Researcher: A tryptophan on one of the target's strands lends its broad ring to this binding site. The target is a bifunctional nuclease family protein from the Terrabacteria group, possibly just one domain of it.

Its sequence is: MKRRTLIAGAASVAGLAAANQVLAQPGAVPTDAQAAKPDFVEATVETIYDAIYKAEGGGETTSPVLILKARDEERYLPIWIGAPESISISMGLENTRKARPMSHDLKAELVKALQGRVQVVTVRYEPQDNIFYAAIKVVSNGVETEVDSRPSDAIALALRVKAPILVASDLMKQTSLDEVKAEFRKK

The starting binder is: QEEEEEEEEEELESALYMKKLLKRVIKNKNVDPEEREHARGQARFYQKIIDRTRRRLRRRRRRR

Predicted starting complex, target first:
Amino acid sequence: MKRRTLIAGAASVAGLAAANQVLAQPGAVPTDAQAAKPDFVEATVETIYDAIYKAEGGGETTSPVLILKARDEERYLPIWIGAPESISISMGLENTRKARPMSHDLKAELVKALQGRVQVVTVRYEPQDNIFYAAIKVVSNGVETEVDSRPSDAIALALRVKAPILVASDLMKQTSLDEVKAEFRKK
Amino acid sequence: QEEEEEEEEEELESALYMKKLLKRVIKNKNVDPEEREHARGQARFYQKIIDRTRRRLRRRRRRR
Repeated sequence: MKRRTLIAGAASVAGLAAANQVLAQPGAVPTDAQAAKPDFVEATVETIYDAIYKAEGGGETTSPVLILKARDEERYLPIWIGAPESISISMGLENTRKARPMSHDLKAELVKALQGRVQVVTVRYEPQDNIFYAAIKVVSNGVETEVDSRPSDAIALALRVKAPILVASDLMKQTSLDEVKAEFRKK
Repeated sequence: QEEEEEEEEEELESALYMKKLLKRVIKNKNVDPEEREHARGQARFYQKIIDRTRRRLRRRRRRR
């Protein structure tokens, strides 16, 4: 019996290994993690904007920017995302399904097949890693599990299952959509 | 009035903090160039907020 098996289980994408370790120590839910959570605001996907920038080789390329808007406020957060994820988010916004499901469609169907529910997704900035970070909270059979994710993946899933999207409040800045887009336009 | 000034000071402080974090990515030559360029774009967003919030705070304080 090797102690490193627990470490490998704790590093898995699924939070089930962490939940299993908590079951061995009832009430060992990380209190400091809950106490450290920032204030969150509900947001919607306002749009995906195709920004233009110069690649290191001298050409121009486009890269999608996901623009989140706080509910009932003129506060915004732009996040750079990958092109495949931008397509998935766009389809989730339009409730469009292809004959063959995309990766996020499969993930939504797997959660449903396991009788789980995505309760909420949260987006924050992780200072230690210098990245935008997301958590997907899933409830199955009364057990809550958080799965760490890229914001683009969490949002694509949330749109499909109609889960709320929460963003750390201090990331959302008062401005206008046109002004946000202007910061990503080529001069 | 005082609540609006406090909100703007908090917005300024958080935007300055985000810009500081993004500068670490921008200046790190070991980070992929595309990622550094994305960080520059994000930093421009926060810089715009900083500049506008400073202007609003200066106008509010002059009226007082």

How do they meet?

Modeller: The binder's first helix lies against the target's Tyr125, Leu171 and Lys173, and its second crosses Tyr53, Pro78 and that tryptophan, Trp80. Every structure and change in binding here is a computed prediction, not a measurement.

Researcher: The binder's Met18 rests on the target's Tyr125 and Leu171, and its Tyr46 on Lys173. What do Met18Phe and Tyr46Phe do?

Modeller: They are predicted to weaken binding. The design has no reliable placement, so contacts cannot explain why, and the starting binder stays.

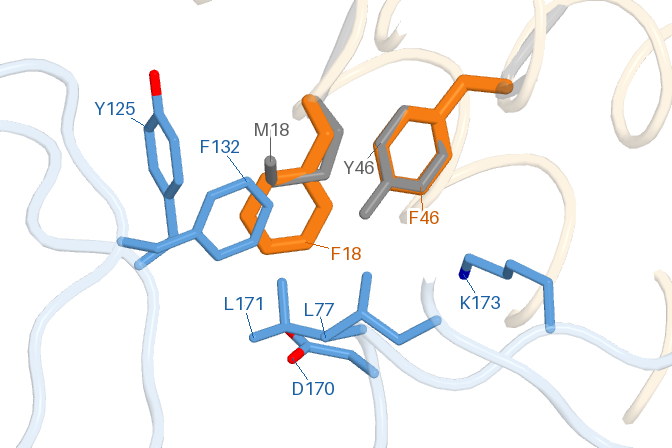
Met18Phe and Tyr46Phe, overlaid on the earlier pose near target Tyr125, Leu171 and Lys173, with old side chains gray, new ones orange and target residues blue. These views use one predicted model apiece and draw its polar contacts as dashes; a bond that most other predictions lack is treated as absent in the text.

Researcher: And Leu21Gly with Val31Arg? Leu21 lies against the target's Tyr125 and Pro127, while Val31, in the binder's loop, has no lasting contact.

Modeller: This pair is predicted to stabilize the complex greatly and becomes the best design so far. Arg31 hydrogen bonds to the backbone of target Asp129, and Gly21 only grazes Tyr125 and Asn130. The binder shifts, bringing its Tyr17 onto the target's Tyr125, Met18 onto Phe132 and His38 onto Ile81. Less bulk may let the helix settle while arginine tethers the loop, but their shares cannot be separated.

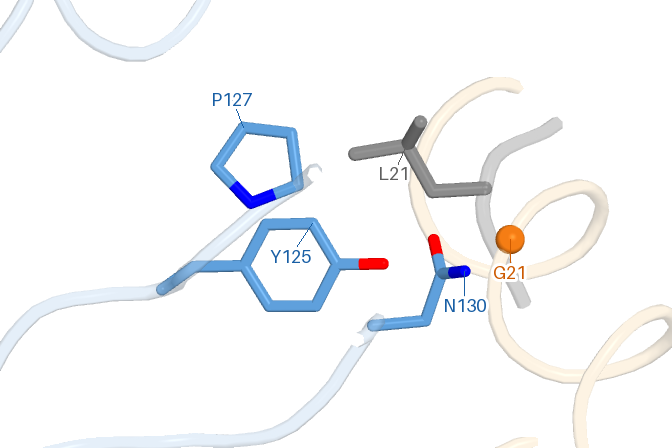
Leu21Gly beside target Tyr125, Pro127 and Asn130.

Researcher: On that design, Gln42 hydrogen bonds to the target's Pro78 backbone and touches Trp80 and Phe132. Phe45 covers target Pro78, Trp80 and Lys173. What about Gln42Glu with Phe45Leu?

Modeller: Binding is predicted to weaken sharply, with no dependable pose, so neither is kept. Glutamate cannot donate a hydrogen bond as glutamine does, and leucine covers less surface. Either could matter.

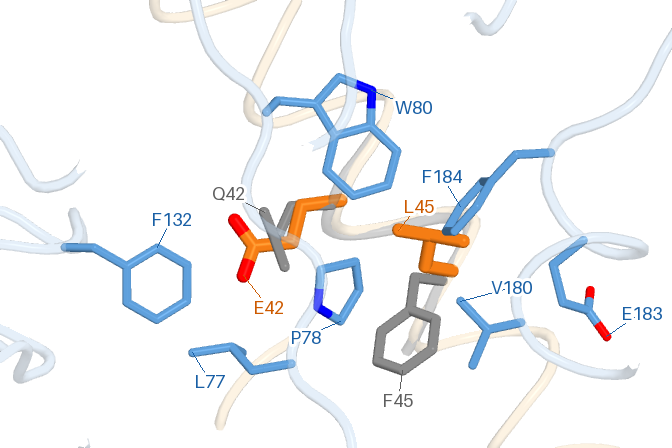
Gln42Glu and Phe45Leu, overlaid on the earlier pose near target Pro78, Trp80 and Phe132.

Researcher: The binder's Arg36 forms a salt bridge with target Glu56, and its Glu37 brushes Tyr53 and Thr61. How do Arg36Gln and Glu37Pro fare?

Modeller: They are predicted to destabilize the complex severely and are dropped. The binder moves, and neither new residue holds a contact. The salt bridge is gone, and proline, lacking a backbone NH, may disturb the second helix.

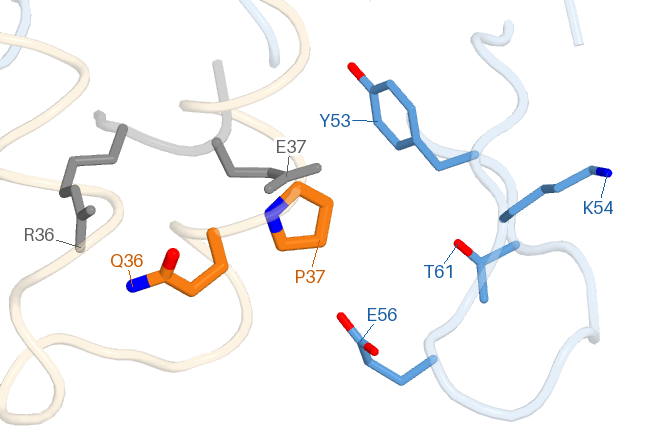
Arg36Gln and Glu37Pro near target Tyr53, Glu56 and Thr61.

Researcher: Take Arg24His with Arg40Lys. Arg24 skims the target's Asn130, and Arg40 also forms a salt bridge with its Glu56.

Modeller: That design is predicted to weaken binding greatly and is set aside. Its position is uncertain, and since lysine keeps the charge and Arg24 contributed little contact, the cause is unclear.

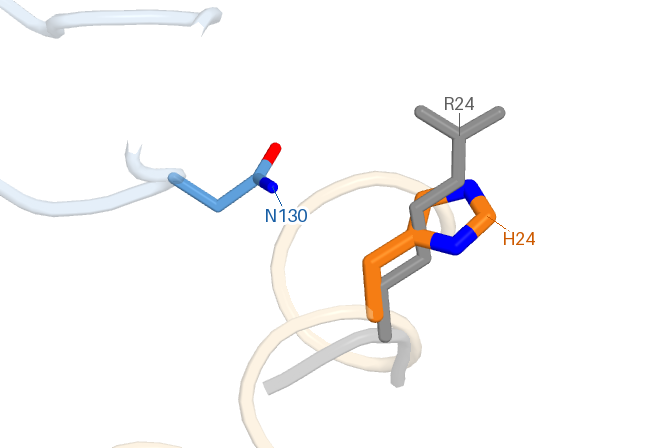
Arg24His, overlaid on the earlier pose beside target Asn130.

Researcher: What of Gly21Thr and Gln42Lys? Gly21 sits lightly by the target's Tyr125 and Asn130, and Gln42 bonds to its Pro78 backbone.

Modeller: These are predicted to destabilize the complex heavily, leaving no clear pose, and are not kept. Threonine may crowd the first helix's approach, or lysine's charge may suit the target's aromatic rings less than a neutral amide does.

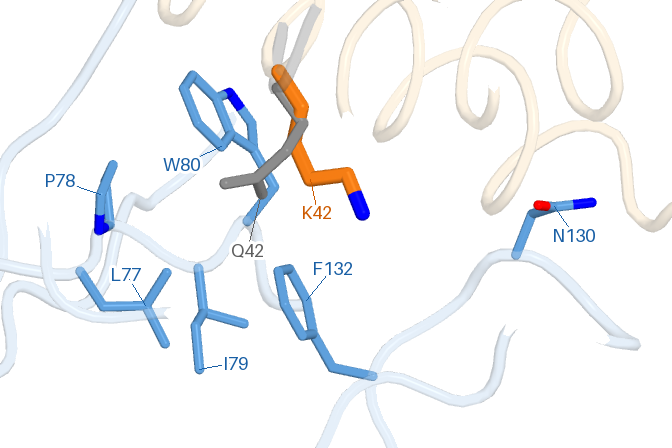
Gln42Lys, overlaid on the earlier pose near target Pro78, Trp80 and Phe132.

Researcher: Glu34 just reaches the target's Gly82, and Arg36 pairs with its Glu56. Suppose the design has Glu34Tyr and Arg36His?

Modeller: The pair is predicted to weaken binding markedly and is discarded. No trustworthy arrangement emerges. Histidine, shorter and mostly neutral, probably cannot keep the salt bridge, though tyrosine may share the blame.

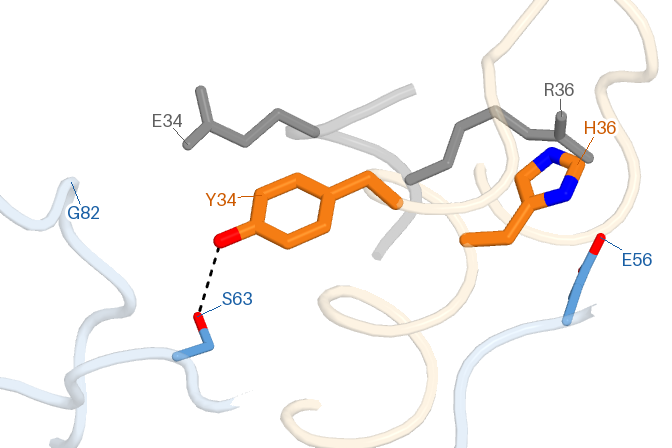
Glu34Tyr and Arg36His near target Glu56, Ser63 and Gly82.

Researcher: How about Leu22Asp, Glu37Asp and Arg44Val? Leu22 grazes target Asn130, Glu37 grazes Tyr53 and Thr61, and Arg44 leans on Tyr53.

Modeller: Together they are predicted to destabilize the complex greatly, so none stays. Without a settled pose I can only suggest reasons: aspartate and valine favor helices less than the residues they replace, and position 22 gains a charge.

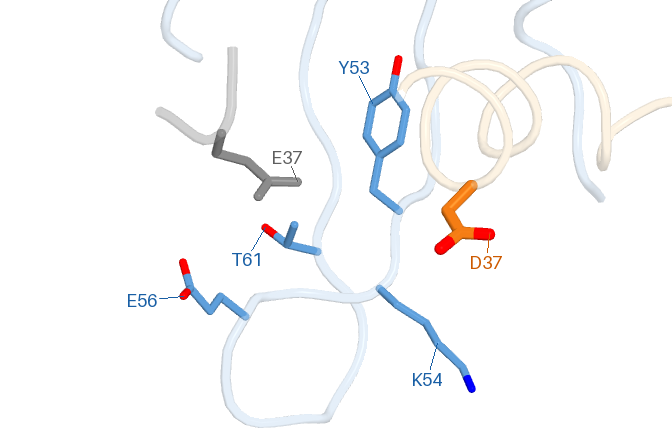
Glu37Asp, overlaid on the earlier pose near target Tyr53, Glu56 and Thr61.

Researcher: And Ala15Gly, Glu37Lys and Gln42Arg? Ala15 has no regular partner, Glu37 is at the edge of target Tyr53, and Gln42 lies against Trp80 and Phe132.

Modeller: Again binding is predicted to weaken drastically, with no credible placement, and the design is dropped. Every charged replacement for Gln42 has fared badly, suggesting a need for the neutral amide, although each came with other substitutions.

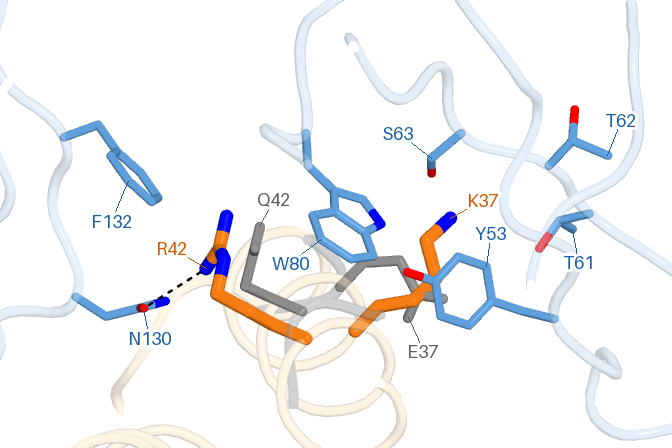
Gln42Arg and Glu37Lys near target Tyr53, Trp80 and Phe132.

Researcher: Consider Ala15Val, Arg31Met and Tyr46Leu. Ala15 is free of steady contacts, Arg31 bonds to the target's Asp129 backbone, and Tyr46 rests on its Lys173.

Modeller: They are predicted to destabilize the complex and are not carried forward. Val15 reaches target Lys173, but Leu46 hardly does, and the binder's Ser14 loses its hydrogen bond to that lysine. Met31 holds nothing. These losses seem to outweigh the gains, which include a salt bridge from binder Lys48 to target Glu183.

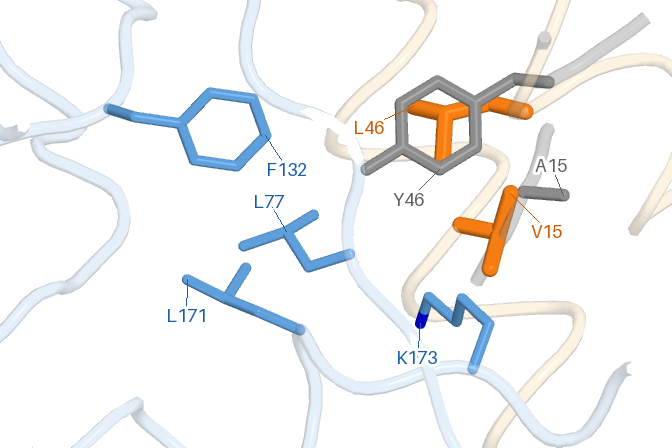
Tyr46Leu and Ala15Val near target Phe132, Leu171 and Lys173.

Researcher: What about Arg31Tyr with Glu34Lys, replacing the residues that bond to target Asp129 and brush Gly82?

Modeller: They are predicted to weaken binding steeply and are left behind. The pose is unresolved. Losing the loop's tether is a plausible cause, but so is the charge reversal at position 34.

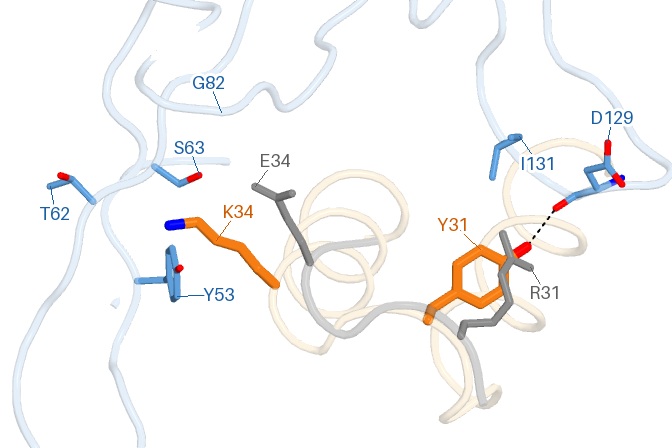
Arg31Tyr and Glu34Lys near target Gly82 and Asp129.

Researcher: Glu37 has only glancing contact with target Tyr53 and Thr61, and Tyr46 lies on Lys173. What happens with Glu37His and Tyr46Phe?

Modeller: The pair is predicted to strengthen binding, making this the best design so far. His37 settles against target Tyr53, and Phe46 touches Phe132 as well as Lys173. Elsewhere, binder Arg44 gains a salt bridge with target Glu183. Ring-to-ring packing probably helps at both substituted positions. Tyr46Phe appeared in a losing design earlier, so its setting may matter.

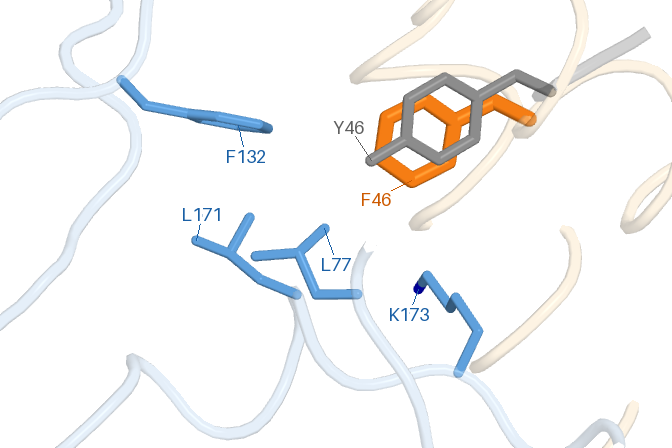
Tyr46Phe near target Leu77, Phe132 and Lys173.

Researcher: From there, what do Met18Phe, His38Phe and Ile49Met do? Met18 touches target Tyr125 and Leu171. His38 bonds to the Trp80 backbone and lies on Trp80 and Ile81, while Ile49 meets Lys173 and Thr175.

Modeller: They are predicted to stabilize the complex, and all three join the best design so far. Phe18 adds contact with target Asp170, Phe38 keeps the packing without the hydrogen bond, and Met49 keeps the same partners. Binder His37 also gains a hydrogen bond to target Ser63, and Glu11 a salt bridge to Lys173. Fuller nonpolar coverage is a likely reason. Phe18 and Phe46, unfavorable together in the starting binder, now coexist, perhaps because the pose has shifted.

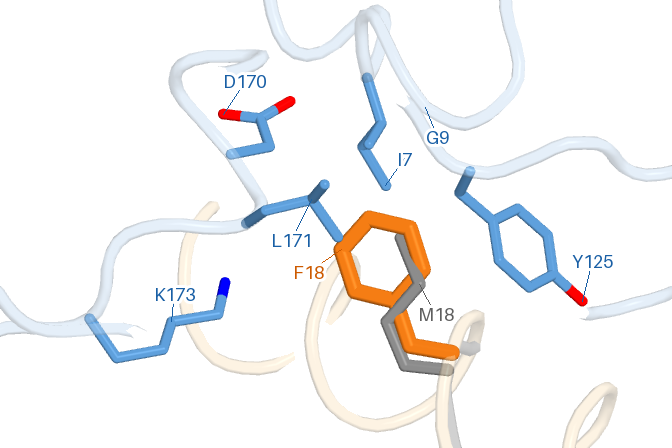
Met18Phe near target Tyr125, Asp170 and Leu171.

Researcher: And Glu6Trp, His37Phe and Arg56Gln? Glu6 skims target Arg3, His37 lies on Tyr53 and bonds to Ser63, and Arg56 skims Gln174.

Modeller: Binding is predicted to stay about the same, so the best design so far stands. Trp6 and Gln56 find no steady partners. Phe37 touches target Tyr53 and Ser63 without a hydrogen bond, hinting that the ring matters more than that bond.

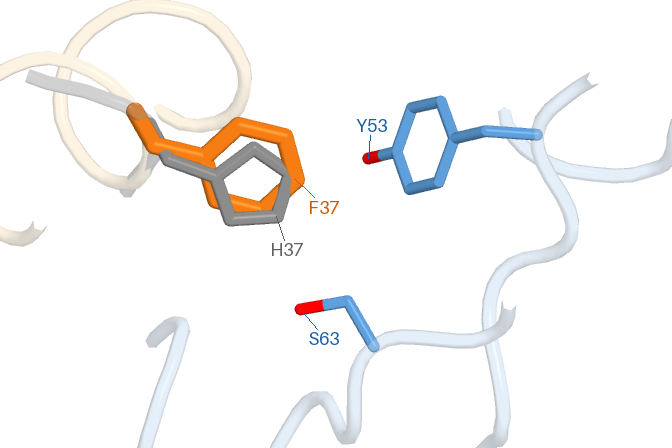
His37Phe beside target Tyr53 and Ser63.

Researcher: What about Glu10Thr, Phe18Asn and Arg31Met? Glu10 brushes target Arg3, Phe18 covers Tyr125, Asp170 and Leu171, and Arg31 holds the Asp129 backbone.

Modeller: These are predicted to destabilize the complex substantially and are dropped. Asn18 keeps only target Tyr125, while Thr10 and Met31 have no lasting contacts. The binder shifts, and its Glu11 and Ser14 release target Lys173. Losing both a nonpolar anchor and the loop's hydrogen bond probably loosens the first helix.

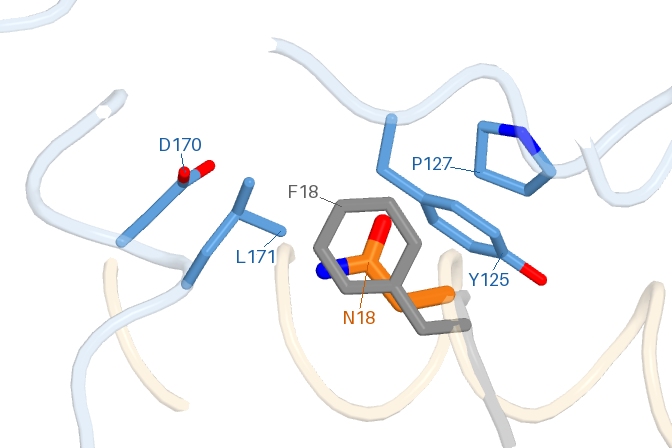
Phe18Asn near target Tyr125, Asp170 and Leu171, with the old binder overlaid on the new pose.

Researcher: How do Glu11Asp, Leu22Phe and Phe45Trp fare? Glu11 forms a salt bridge with target Lys173, Leu22 grazes Tyr125 and Asn130, and Phe45 rests on Pro78 and Lys173.

Modeller: They are predicted to strengthen binding and are kept. Asp11 pairs with both Arg75 and Lys173 of the target. Phe22 nestles against Tyr125, Ile131 and Phe132, and Trp45 spans Pro78, Trp80, Thr175 and Glu183. The larger rings and extra salt bridge could each contribute.

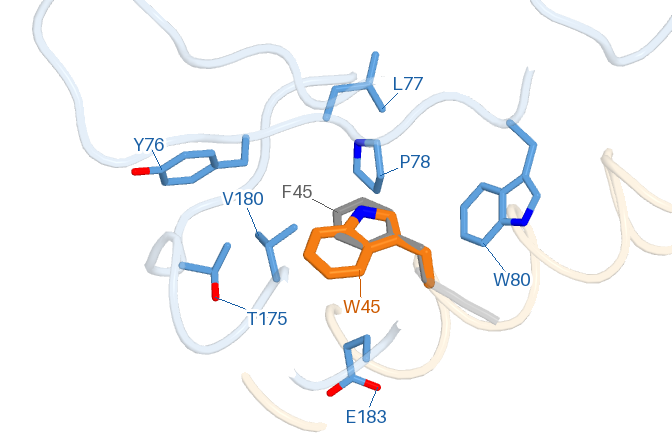
Phe45Trp near target Pro78, Trp80, Thr175 and Glu183.

Researcher: Which design is best overall?

Modeller: That one, which is predicted to bind far more strongly than the start, with a confidently modelled interface.

Its sequence is: QEEEEEEEEEDLESALYFKKGFKRVIKNKNRDPEERHFARGQARWFQKMIDRTRRRLRRRRRRR

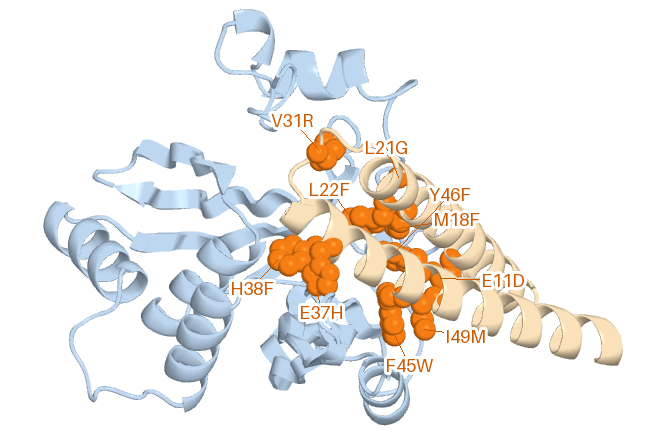
The final complex, with the target pale blue, the binder pale orange and side chains that differ from the start as orange spheres.

Researcher: So what does this target want from a binder?

Modeller: The predictions favor aromatic coverage, though substitutions came in groups, so individual credit is inferred. Binder Tyr17, Phe18 and Phe22 gather around the target's Tyr125, with small Gly21 alongside. Phe38 and Trp45 cover target Trp80, Phe46 meets Phe132, a ring at position 37 meets Tyr53, and nonpolar Met49 lies on Lys173 and Thr175.

Among polar contacts, they favor a neutral Gln42 bonding to the target's Pro78 and Trp80 backbone, and Arg31 reaching the Asp129 backbone. Binder Asp11 and Ser14 hold target Lys173, while Lys48 and Arg52 pair with target Glu183 and Glu179.

They argue against a charge at binder position 42, a small polar residue at 18, proline at 37, and giving up the arginines at 31 and 36.